Scientist: A tryptophan sits in a loop at one edge of our site on PqqD, a peptide chaperone of pyrroloquinoline quinone biosynthesis from Pseudomonadota. The binder is a nanobody, numbered sequentially rather than by an antibody scheme.

The target is: MTSPTLPTPEHRYVINPLFLFRWEASQNAHVLLYPEGVVKLNASAASILKLCNGTYNVTQMVDHLSERYDGSPRELIGQSLIKFLEAADAKGWINAVA

The starting binder is: QVQLVQSGGGLVQAGGSLRLSCAASVRISSFIGIGWYRQAPGKQRELVADINIFGAITYADSGKGRFTISRDNAKNTVYLQMNRLKPEDTAVYYCHARLGWTEDDEAWGQGTQVTVSS

Here is the predicted structure of the unmutated complex.
């Protein structure tokens, strides 16, 4: 399914298998590699994509990000996570899974 | 087209203070991150301070404890308060915004010179 889906607390996400997510030392950045090119990610996008492995639902992703960014309000963490998941889903970088 | 218009800066004696301002043409709450970089003559541009989308603030070691980044969402402005300035803080300071989730989706201010005399 290629249509964007609004995240819910129970959704889990995986990186679309078309992409290889890795650290690229020559670019000093995490990247998404795919057949037609490369996406150079900023640090905030990378921190969320590290959690998109099918293990965590949205609530659990917020828990993990809140531990990493322990000085930040949980509501801001959640809003920022949802903004990313919507954009990444729309770009086809990630897929929702049951 | 996002525009970042900087103000502040100038010549100051060592030990002094300056506040840099960066006004955005759109709401800064829409940015994935916003911050300040600087470039001294003959050196690469380096991070000074940054606020990411999660609200986390990062300071470079060179200014930690002396510099404070803040933002005023009502004025669409981000600030860099620089205290106890040293000659090695002399540089062109740039406001920087991350507009999206990739490194090429960004905007830069025009730069402002800060010169700290001994």
């Amino acid at each position: 399914m290629t249509s964007p889906t609004l995240p819910t607390p129970e959704h889990r996400y995986v990186i679309n298998p078309l992409f290889l997510f890795r650290w690229e030392a020559s670019q000093n950045a995490h990247v998404l590699l795919y057949p037609e090119g490369v996406v150079k990610l900023n640090a905030s996008a990378a921190s969320i994509l590290k959690l998109c492995n099918g293990t965590y639902n949205v609530t659990q992703m917020v828990d993990h990000l809140s531990e990493r960014y322990d000085g930040s309000p949980r509501e801001l963490i959640g809003q920022s996570l949802i903004k990313f998941l919507e954009a990444a889903d729309a770009k086809g970088w990630i897929n929702a899974v049951a | 087209q996002v525009q970042l218009v900087q103000s502040g800066g100038g010549l100051v004696q060592a030990g002094g203070s300056l506040r840099l301002s960066c006004a955005a043409s759109v709401r800064i709450s829409s940015f994935i991150g916003i911050g300040w970089y600087r470039q001294a003559p003959g050196k690469q541009r380096e991070l000074v301070a940054d606020i990411n989308i999660f609200g986390a603030i990062t300071y470079a070691d060179s200014g930690k404890g002396r510099f404070t980044i803040s933002r005023d969402n009502a004025k669409n402005t981000v600030y860099l308060q620089m205290n106890r300035l040293k000659p090695e803080d002399t540089a062109v300071y740039y406001c920087h915004a991350r507009l999206g989730w990739t490194e090429d989706d960004e905007a830069w201010g025009q730069g402002t010179q800060v010169t700290v005399s001994s």

Colleague: That is the target's Trp93, in a site made of helices, loops and a short strand. The binder approaches mainly through its CDR2 and CDR3 loops. All structures and binding effects here are computed, not measured. Each trial edits the best design so far, the incumbent.

Scientist: The first trial changes Ala56 to Ser in CDR2 and Glu103 to Pro in CDR3. Is predicted binding tighter, looser or the same?

Colleague: Much looser. Ser56 still meets the target's Tyr69. Pro103 touches the target's Lys40 but loses the salt bridge and backbone hydrogen bond to it, along with contact to Asn42. Proline has no amide hydrogen to donate, which probably matters beside a strand, though the edits aren't separated.

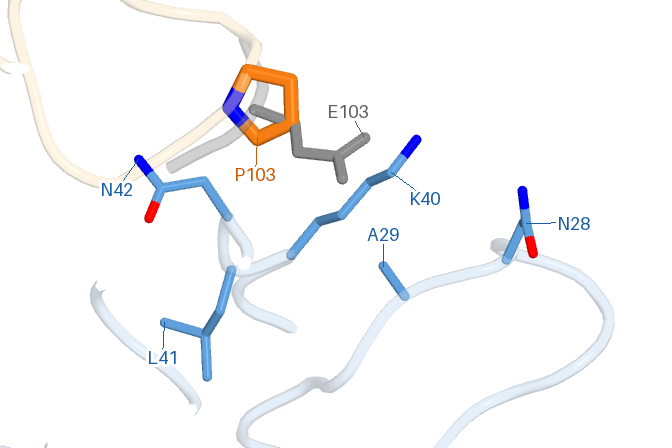
Glu103 to Pro near the target's Lys40, Leu41 and Asn42, with the old side chain gray, the new one orange and target residues blue. Each close-up shows one of several predicted models, with close polar atoms joined by dashes; some don't hold up in repeat predictions, and the text doesn't count them.

Scientist: Suppose Phe54 in CDR2 becomes Trp. Do we expect a poorer binder?

Colleague: Yes, far poorer. Phe54 nestles among the target's Ser44, Ile48, Leu65, Tyr69, Ile77 and Ser80, with a backbone hydrogen bond to Ser72. Trp keeps all of that except Ser44. The contacts hardly explain so large a drop, but the bigger ring may fit this largely hydrophobic pocket badly.

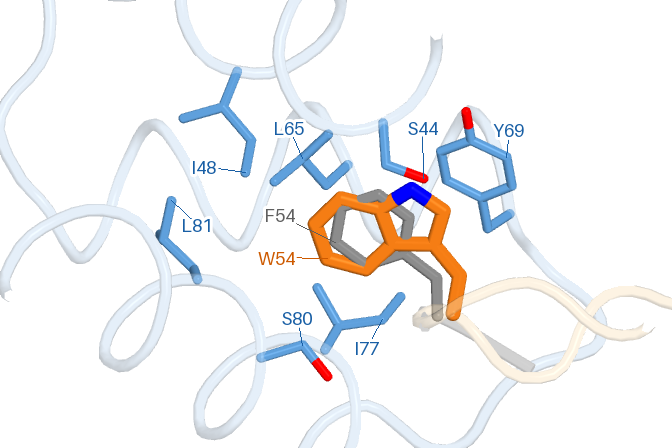
Phe54 to Trp among the target's Ser44, Ile48, Leu65, Tyr69, Ile77 and Ser80.

Scientist: Take Ile32 to Tyr in CDR1 with Gly55 to Asn in CDR2. Is the predicted effect on affinity enhancing, neutral or detrimental?

Colleague: Enhancing. Ile32 only grazes the target's Asn42, Ser44 and Lys83, whereas Tyr32 rests against Lys83. Gly55 skims the target's Ser72 and Leu76, whereas Asn55 makes real contact with Leu76. The binder's Trp101 loses touch with Trp93, but filling out the rim apparently outweighs that. Either edit could be responsible, and both enter the incumbent.

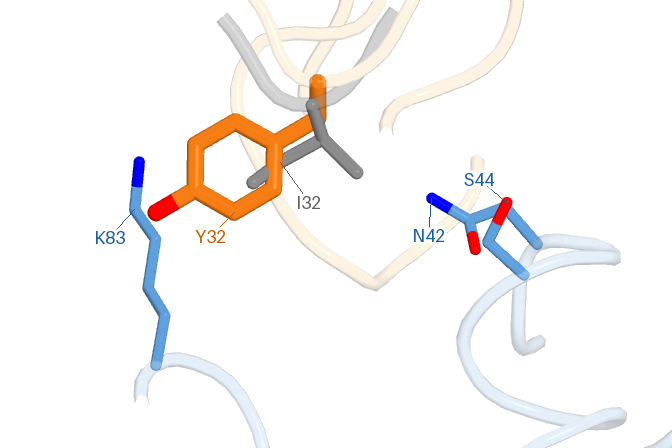
Ile32 to Tyr near the target's Asn42, Ser44 and Lys83.

Scientist: Is Ile53 to Leu in CDR2, with Glu103 to Pro, predicted to strengthen or weaken binding?

Colleague: To weaken it greatly. In the incumbent, Ile53 lies against the target's Ser80 and forms a backbone hydrogen bond with it, while Glu103 holds Lys40. The variant cannot be placed reliably, so there are no new contacts to read. Both loops change, and either could be the cause.

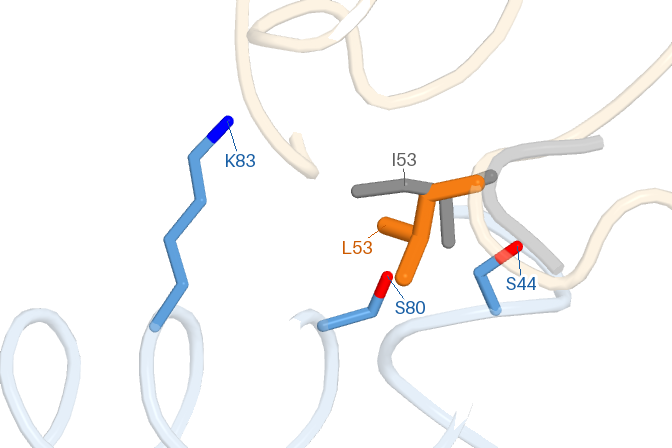
Ile53 to Leu near the target's Ser44, Ser80 and Lys83.

Scientist: With Asn52 to Ser in CDR2 and Glu103 to Gln, does the modelled binder lose affinity?

Colleague: Yes, a great deal. Asn52 brushes the target's Ser44 and Tyr69, while Ser52 makes no lasting contact, and neighbouring Ile53 loses its hydrogen bond to Ser80. Gln103 keeps the backbone pairing with the target's Lys40 and gains a bond to Leu41's backbone, but gives up the salt bridge and Asn42. Asn52 may support the shape of CDR2, though the damage could come from either edit.

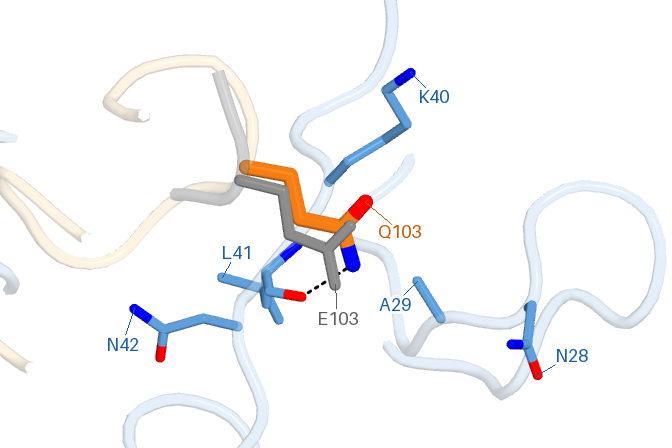
Glu103 to Gln beside the target's Lys40, Leu41 and Asn42.

Scientist: With only Arg98 to Asn, in CDR3, would the binder be expected to hold on more firmly?

Colleague: No, less firmly. Arg98 leans on the target's Asn42, which Asn98 scarcely reaches. The shorter side chain probably leaves that surface less well covered.

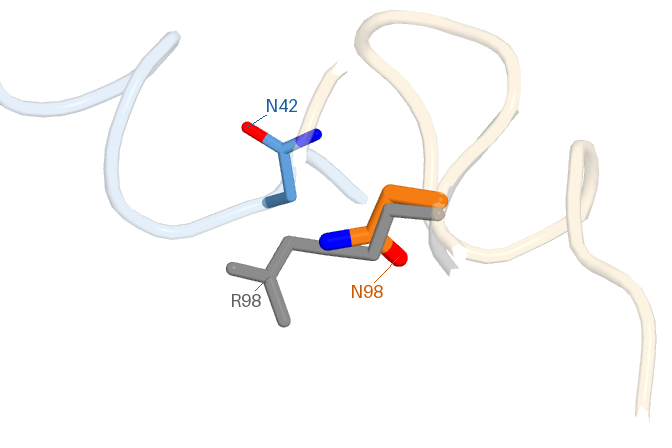
Arg98 to Asn beside the target's Asn42.

Scientist: What is the predicted verdict on Gly100 to Ser with Trp101 to Asp, both in CDR3?

Colleague: Looser binding. Both positions keep their backbone hydrogen bonds to the target's Asn42. But Trp101 spreads across the target's Ser44, Ala45, Ile48, Lys83 and Phe84, and Asp keeps only Phe84, adding Trp93 and a salt bridge to Lys91. The binder's Tyr32 shifts from Lys83 to Asn42 and Phe84, Arg98 leaves Asn42, and Glu103 loses its salt bridge. A small charged group seems a poor substitute for a broad ring, although Ser100 may contribute.

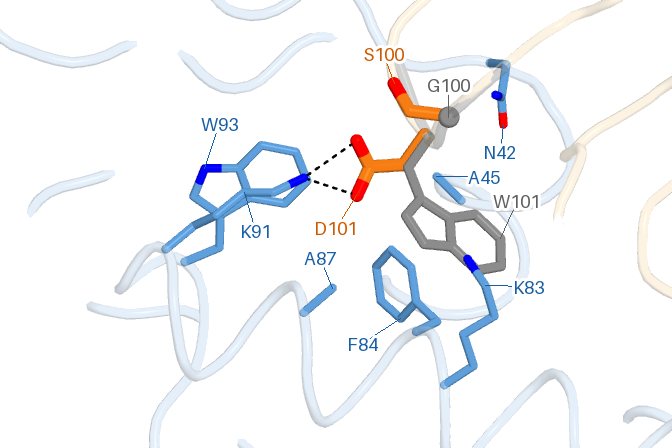
Trp101 to Asp and Gly100 to Ser near the target's Asn42, Phe84, Lys91 and Trp93.

Scientist: Suppose Asn55 becomes Asp and Gly100 becomes Val. Is that a poorer binder in the model?

Colleague: Yes, far poorer, with no trustworthy binding position. Asp would put a charge where Asn55 meets the target's nonpolar Leu76. Val would add a branched side chain where Gly100's backbone bonds to the target's Asn42. Either is a plausible cause.

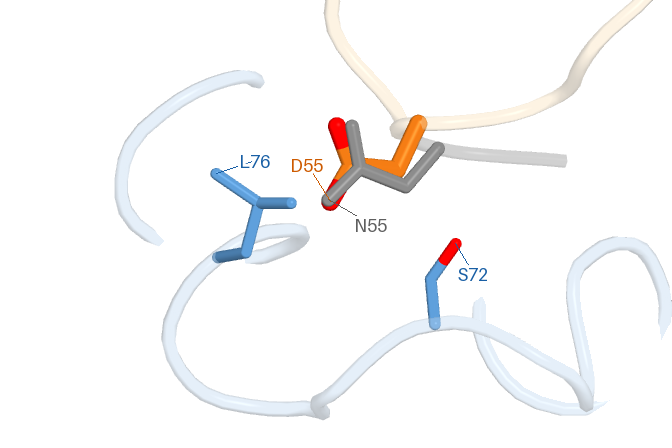
Asn55 to Asp near the target's Ser72 and Leu76.

Scientist: How would you classify the computed effect of Phe54 to Asn with Trp101 to Gly?

Colleague: Strongly detrimental, and no dependable complex emerges. The edits remove the ring in the target's Leu65 and Ile77 pocket and the ring against its Ala45 and Phe84. A small amide and a glycine presumably cannot replace so much buried nonpolar surface.

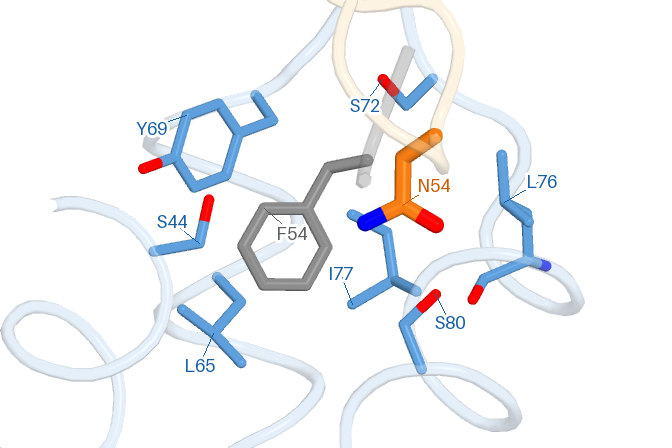
Phe54 to Asn, overlaid on the incumbent's pose, near the target's Leu65, Tyr69, Ile77 and Ser80.

Scientist: Does Ile53 to Leu alone strengthen or weaken predicted binding?

Colleague: It weakens it sharply, again leaving the placement uncertain, so this edit needs no proline to do harm. Leu is the same size as Ile but branches farther from the backbone. Ile's shape may suit the target's Ser80 or steady the loop carrying Phe54, though no new contacts are available to confirm that.

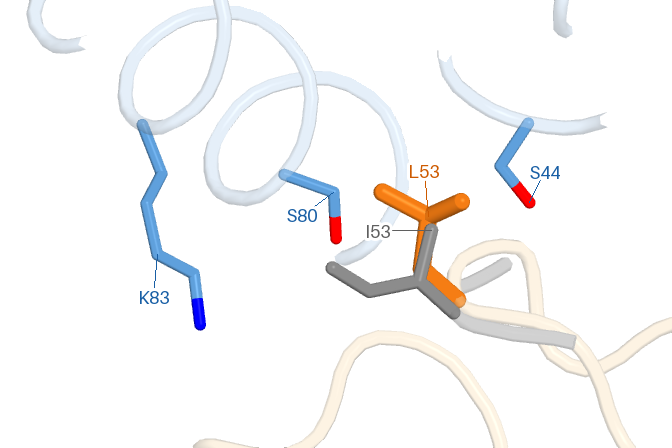
Ile53 to Leu alongside the target's Ser44, Ser80 and Lys83.

Scientist: Is predicted affinity lost with Tyr32 to Trp and Phe54 to Tyr?

Colleague: Yes, heavily, and the binder finds no convincing position. Trp would enlarge the ring lying against the target's Lys83. Tyr would bring a hydroxyl into Phe54's mostly greasy pocket, where it might lack room or a partner. This trial cannot divide the blame.

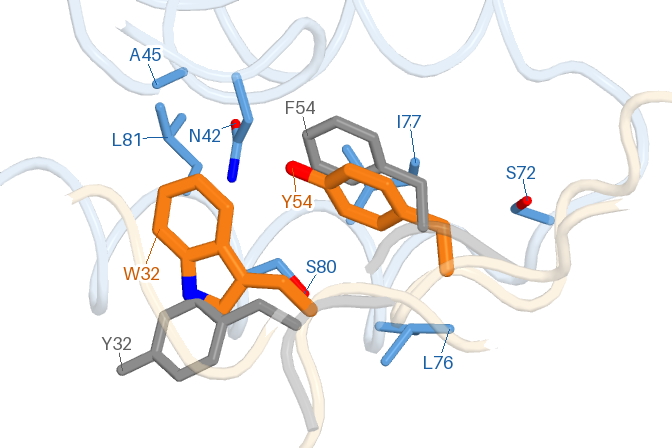
Phe54 to Tyr and Tyr32 to Trp, overlaid on the incumbent's pose, near the target's Asn42, Ala45, Ile77 and Ser80.

Scientist: Would Ser30 to Ala, also in CDR1, with Tyr32 to Trp give a firmer modelled grip?

Colleague: No, a far weaker one, again without a reliable placement. Ser30 only brushes the target's Lys83, while Tyr32 rests on it. Trp32 is common to this trial and the previous one, so its bulk is the likelier problem, but it is not tested alone.

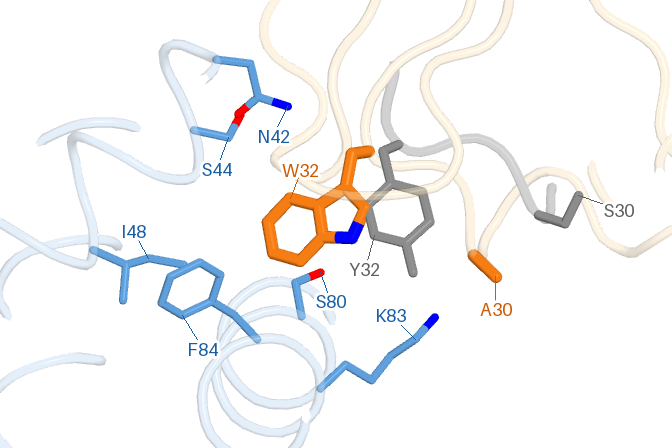
Tyr32 to Trp and Ser30 to Ala near the target's Asn42, Ser44, Lys83 and Phe84.

Scientist: Give a verdict on Glu103 to Val: tighter, looser or the same in the prediction?

Colleague: Tighter, and Val103 joins the incumbent. It keeps the backbone hydrogen bond to the target's Lys40 and the contacts with Lys40 and Asn42. The salt bridge goes, so it is evidently dispensable. Valine favors an extended backbone, which may suit pairing with the target's strand, something proline disrupts.

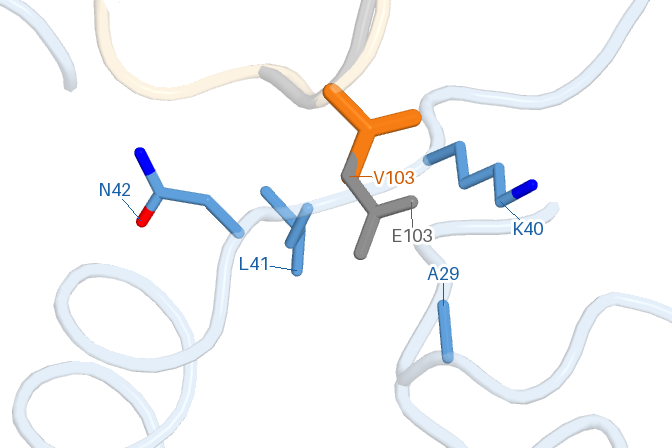
Glu103 to Val beside the target's Lys40, Leu41 and Asn42.

Scientist: Suppose we have Phe54 to Gln and Trp101 to Met. Should we expect a poorer binder?

Colleague: Yes, much poorer, with no credible bound arrangement. Gln is polar for the target's pocket around Leu65 and Ile77. Met is hydrophobic, but lacks the flat face Trp101 offers near Ala45 and Phe84. Both rings go together, so their separate worth stays unclear.

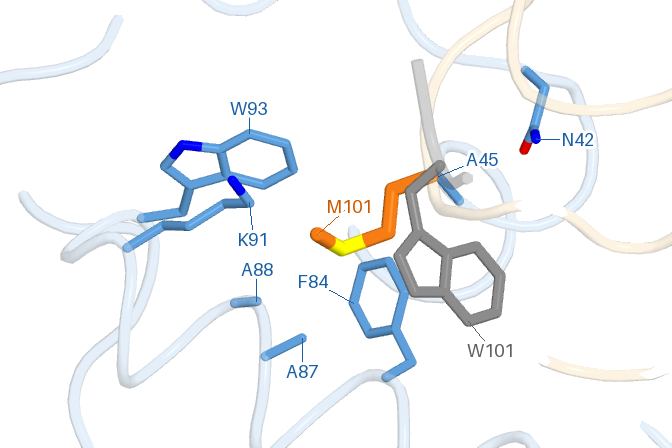
Trp101 to Met near the target's Asn42, Ala45, Phe84 and Trp93.

Scientist: Classify the predicted effect of Phe54 to Ile with Val103 to Glu.

Colleague: Strongly detrimental, and the complex cannot be modelled with confidence. Glu103 merely restores an earlier design that did sit stably against the target's Lys40, which points to Ile54. Being hydrophobic seems insufficient here, as the pocket beside the target's Tyr69 appears to need phenylalanine's shape.

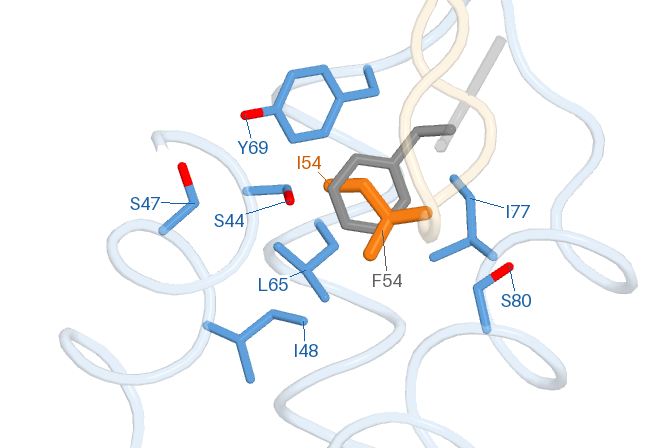
Phe54 to Ile among the target's Ile48, Leu65, Tyr69 and Ile77.

Scientist: Is Gly100 to Phe predicted to strengthen or weaken binding?

Colleague: To weaken it severely, leaving no settled position on the target. Gly100 bonds through its backbone to the target's Asn42. Ser kept that bond, whereas neither variant with Val or Phe can be placed. I infer that the loop has little room here, or needs glycine's flexibility.

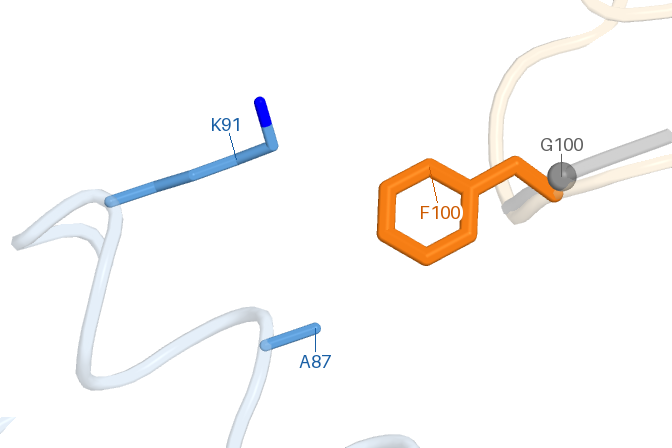
Gly100 to Phe near the target's Ala87 and Lys91.

Scientist: Does Arg98 to Glu, with Thr102 to Glu in the same loop, cost predicted affinity?

Colleague: No, it gains affinity, and both edits enter the incumbent. Glu98 maintains the contact with the target's Asn42 that the shorter Asn nearly lost, so reach may matter more than positive charge. Thr102 touches the target's Trp93, and Glu102 keeps that while adding Val39 and a salt bridge to Lys91. Those additions could explain the gain, but neither edit is isolated.

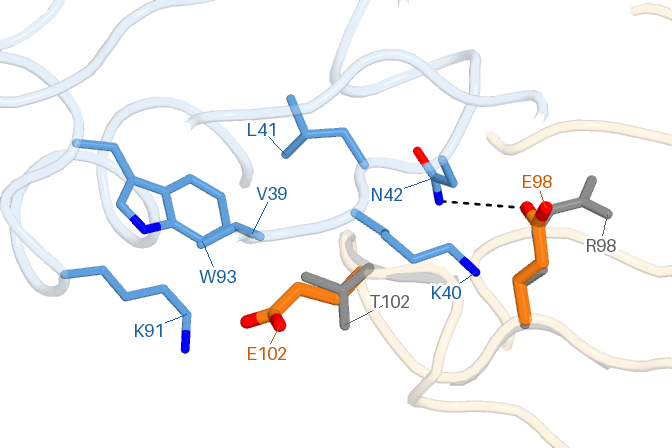
Thr102 to Glu and Arg98 to Glu near the target's Val39, Asn42, Lys91 and Trp93.

Scientist: With Glu102 to Lys and Val103 to Met, would the modelled binder hold on more firmly?

Colleague: No, far less firmly. Lys102 still touches the target's Val39 and Trp93, but the salt bridge is gone and a positive charge now sits near Lys91. Met103 keeps valine's backbone bond and its contacts along the target's Lys40, Leu41 and Asn42. The binder's Trp101 trades Lys83 for Trp93. Charge reversal is the likelier cause, though Met may contribute.

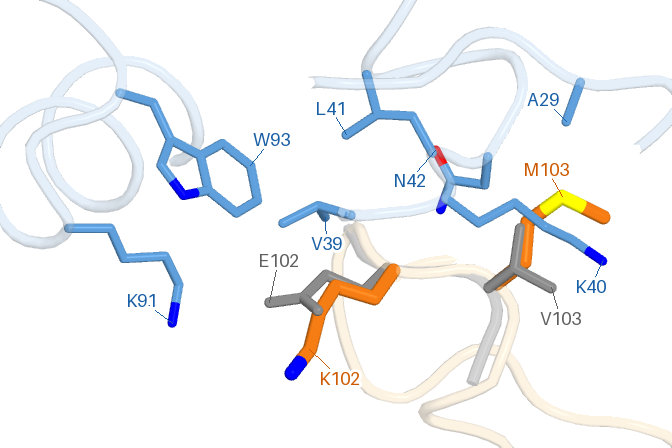
Val103 to Met and Glu102 to Lys near the target's Val39, Lys40, Asn42, Lys91 and Trp93.

Scientist: Which design comes out best overall?

Colleague: The one carrying Ile32 to Tyr, Gly55 to Asn, Arg98 to Glu, Thr102 to Glu and Glu103 to Val. It is predicted to bind far better than the start, with a confidently modelled interface.

Its sequence is: QVQLVQSGGGLVQAGGSLRLSCAASVRISSFYGIGWYRQAPGKQRELVADINIFNAITYADSGKGRFTISRDNAKNTVYLQMNRLKPEDTAVYYCHAELGWEVDDEAWGQGTQVTVSS

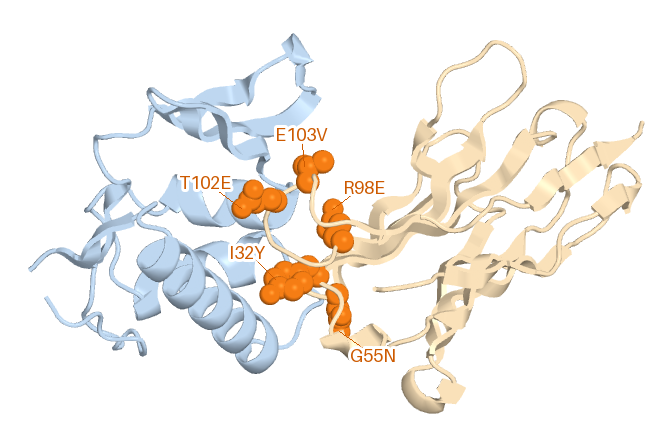
The whole final complex, with the target pale blue, the binder pale orange and side chains that differ from the start as orange spheres.

Scientist: So what does this target want from a binder?

Colleague: The predictions favor an aromatic core: Phe54 in the target's pocket of Ile48, Leu65, Tyr69 and Ile77, and Trp101 against Ala45, Ile48 and Phe84. They favor branched Ile53 at the target's Ser80, and CDR3 backbone bonds to Asn42 and Lys40, with glycine at binder position 100 and valine at 103. Around the rim they favor Tyr32 on the target's Lys83 with Asn55 on Leu76, and Glu98 reaching Asn42 with acidic Glu102 beside Lys91.

They argue against replacing either core ring, Leu at 53, bulk at 100 and a short side chain at 98. On the weaker evidence of paired edits, they also argue against Trp at 32, Ser at 52, a positive charge at 102 and proline at 103.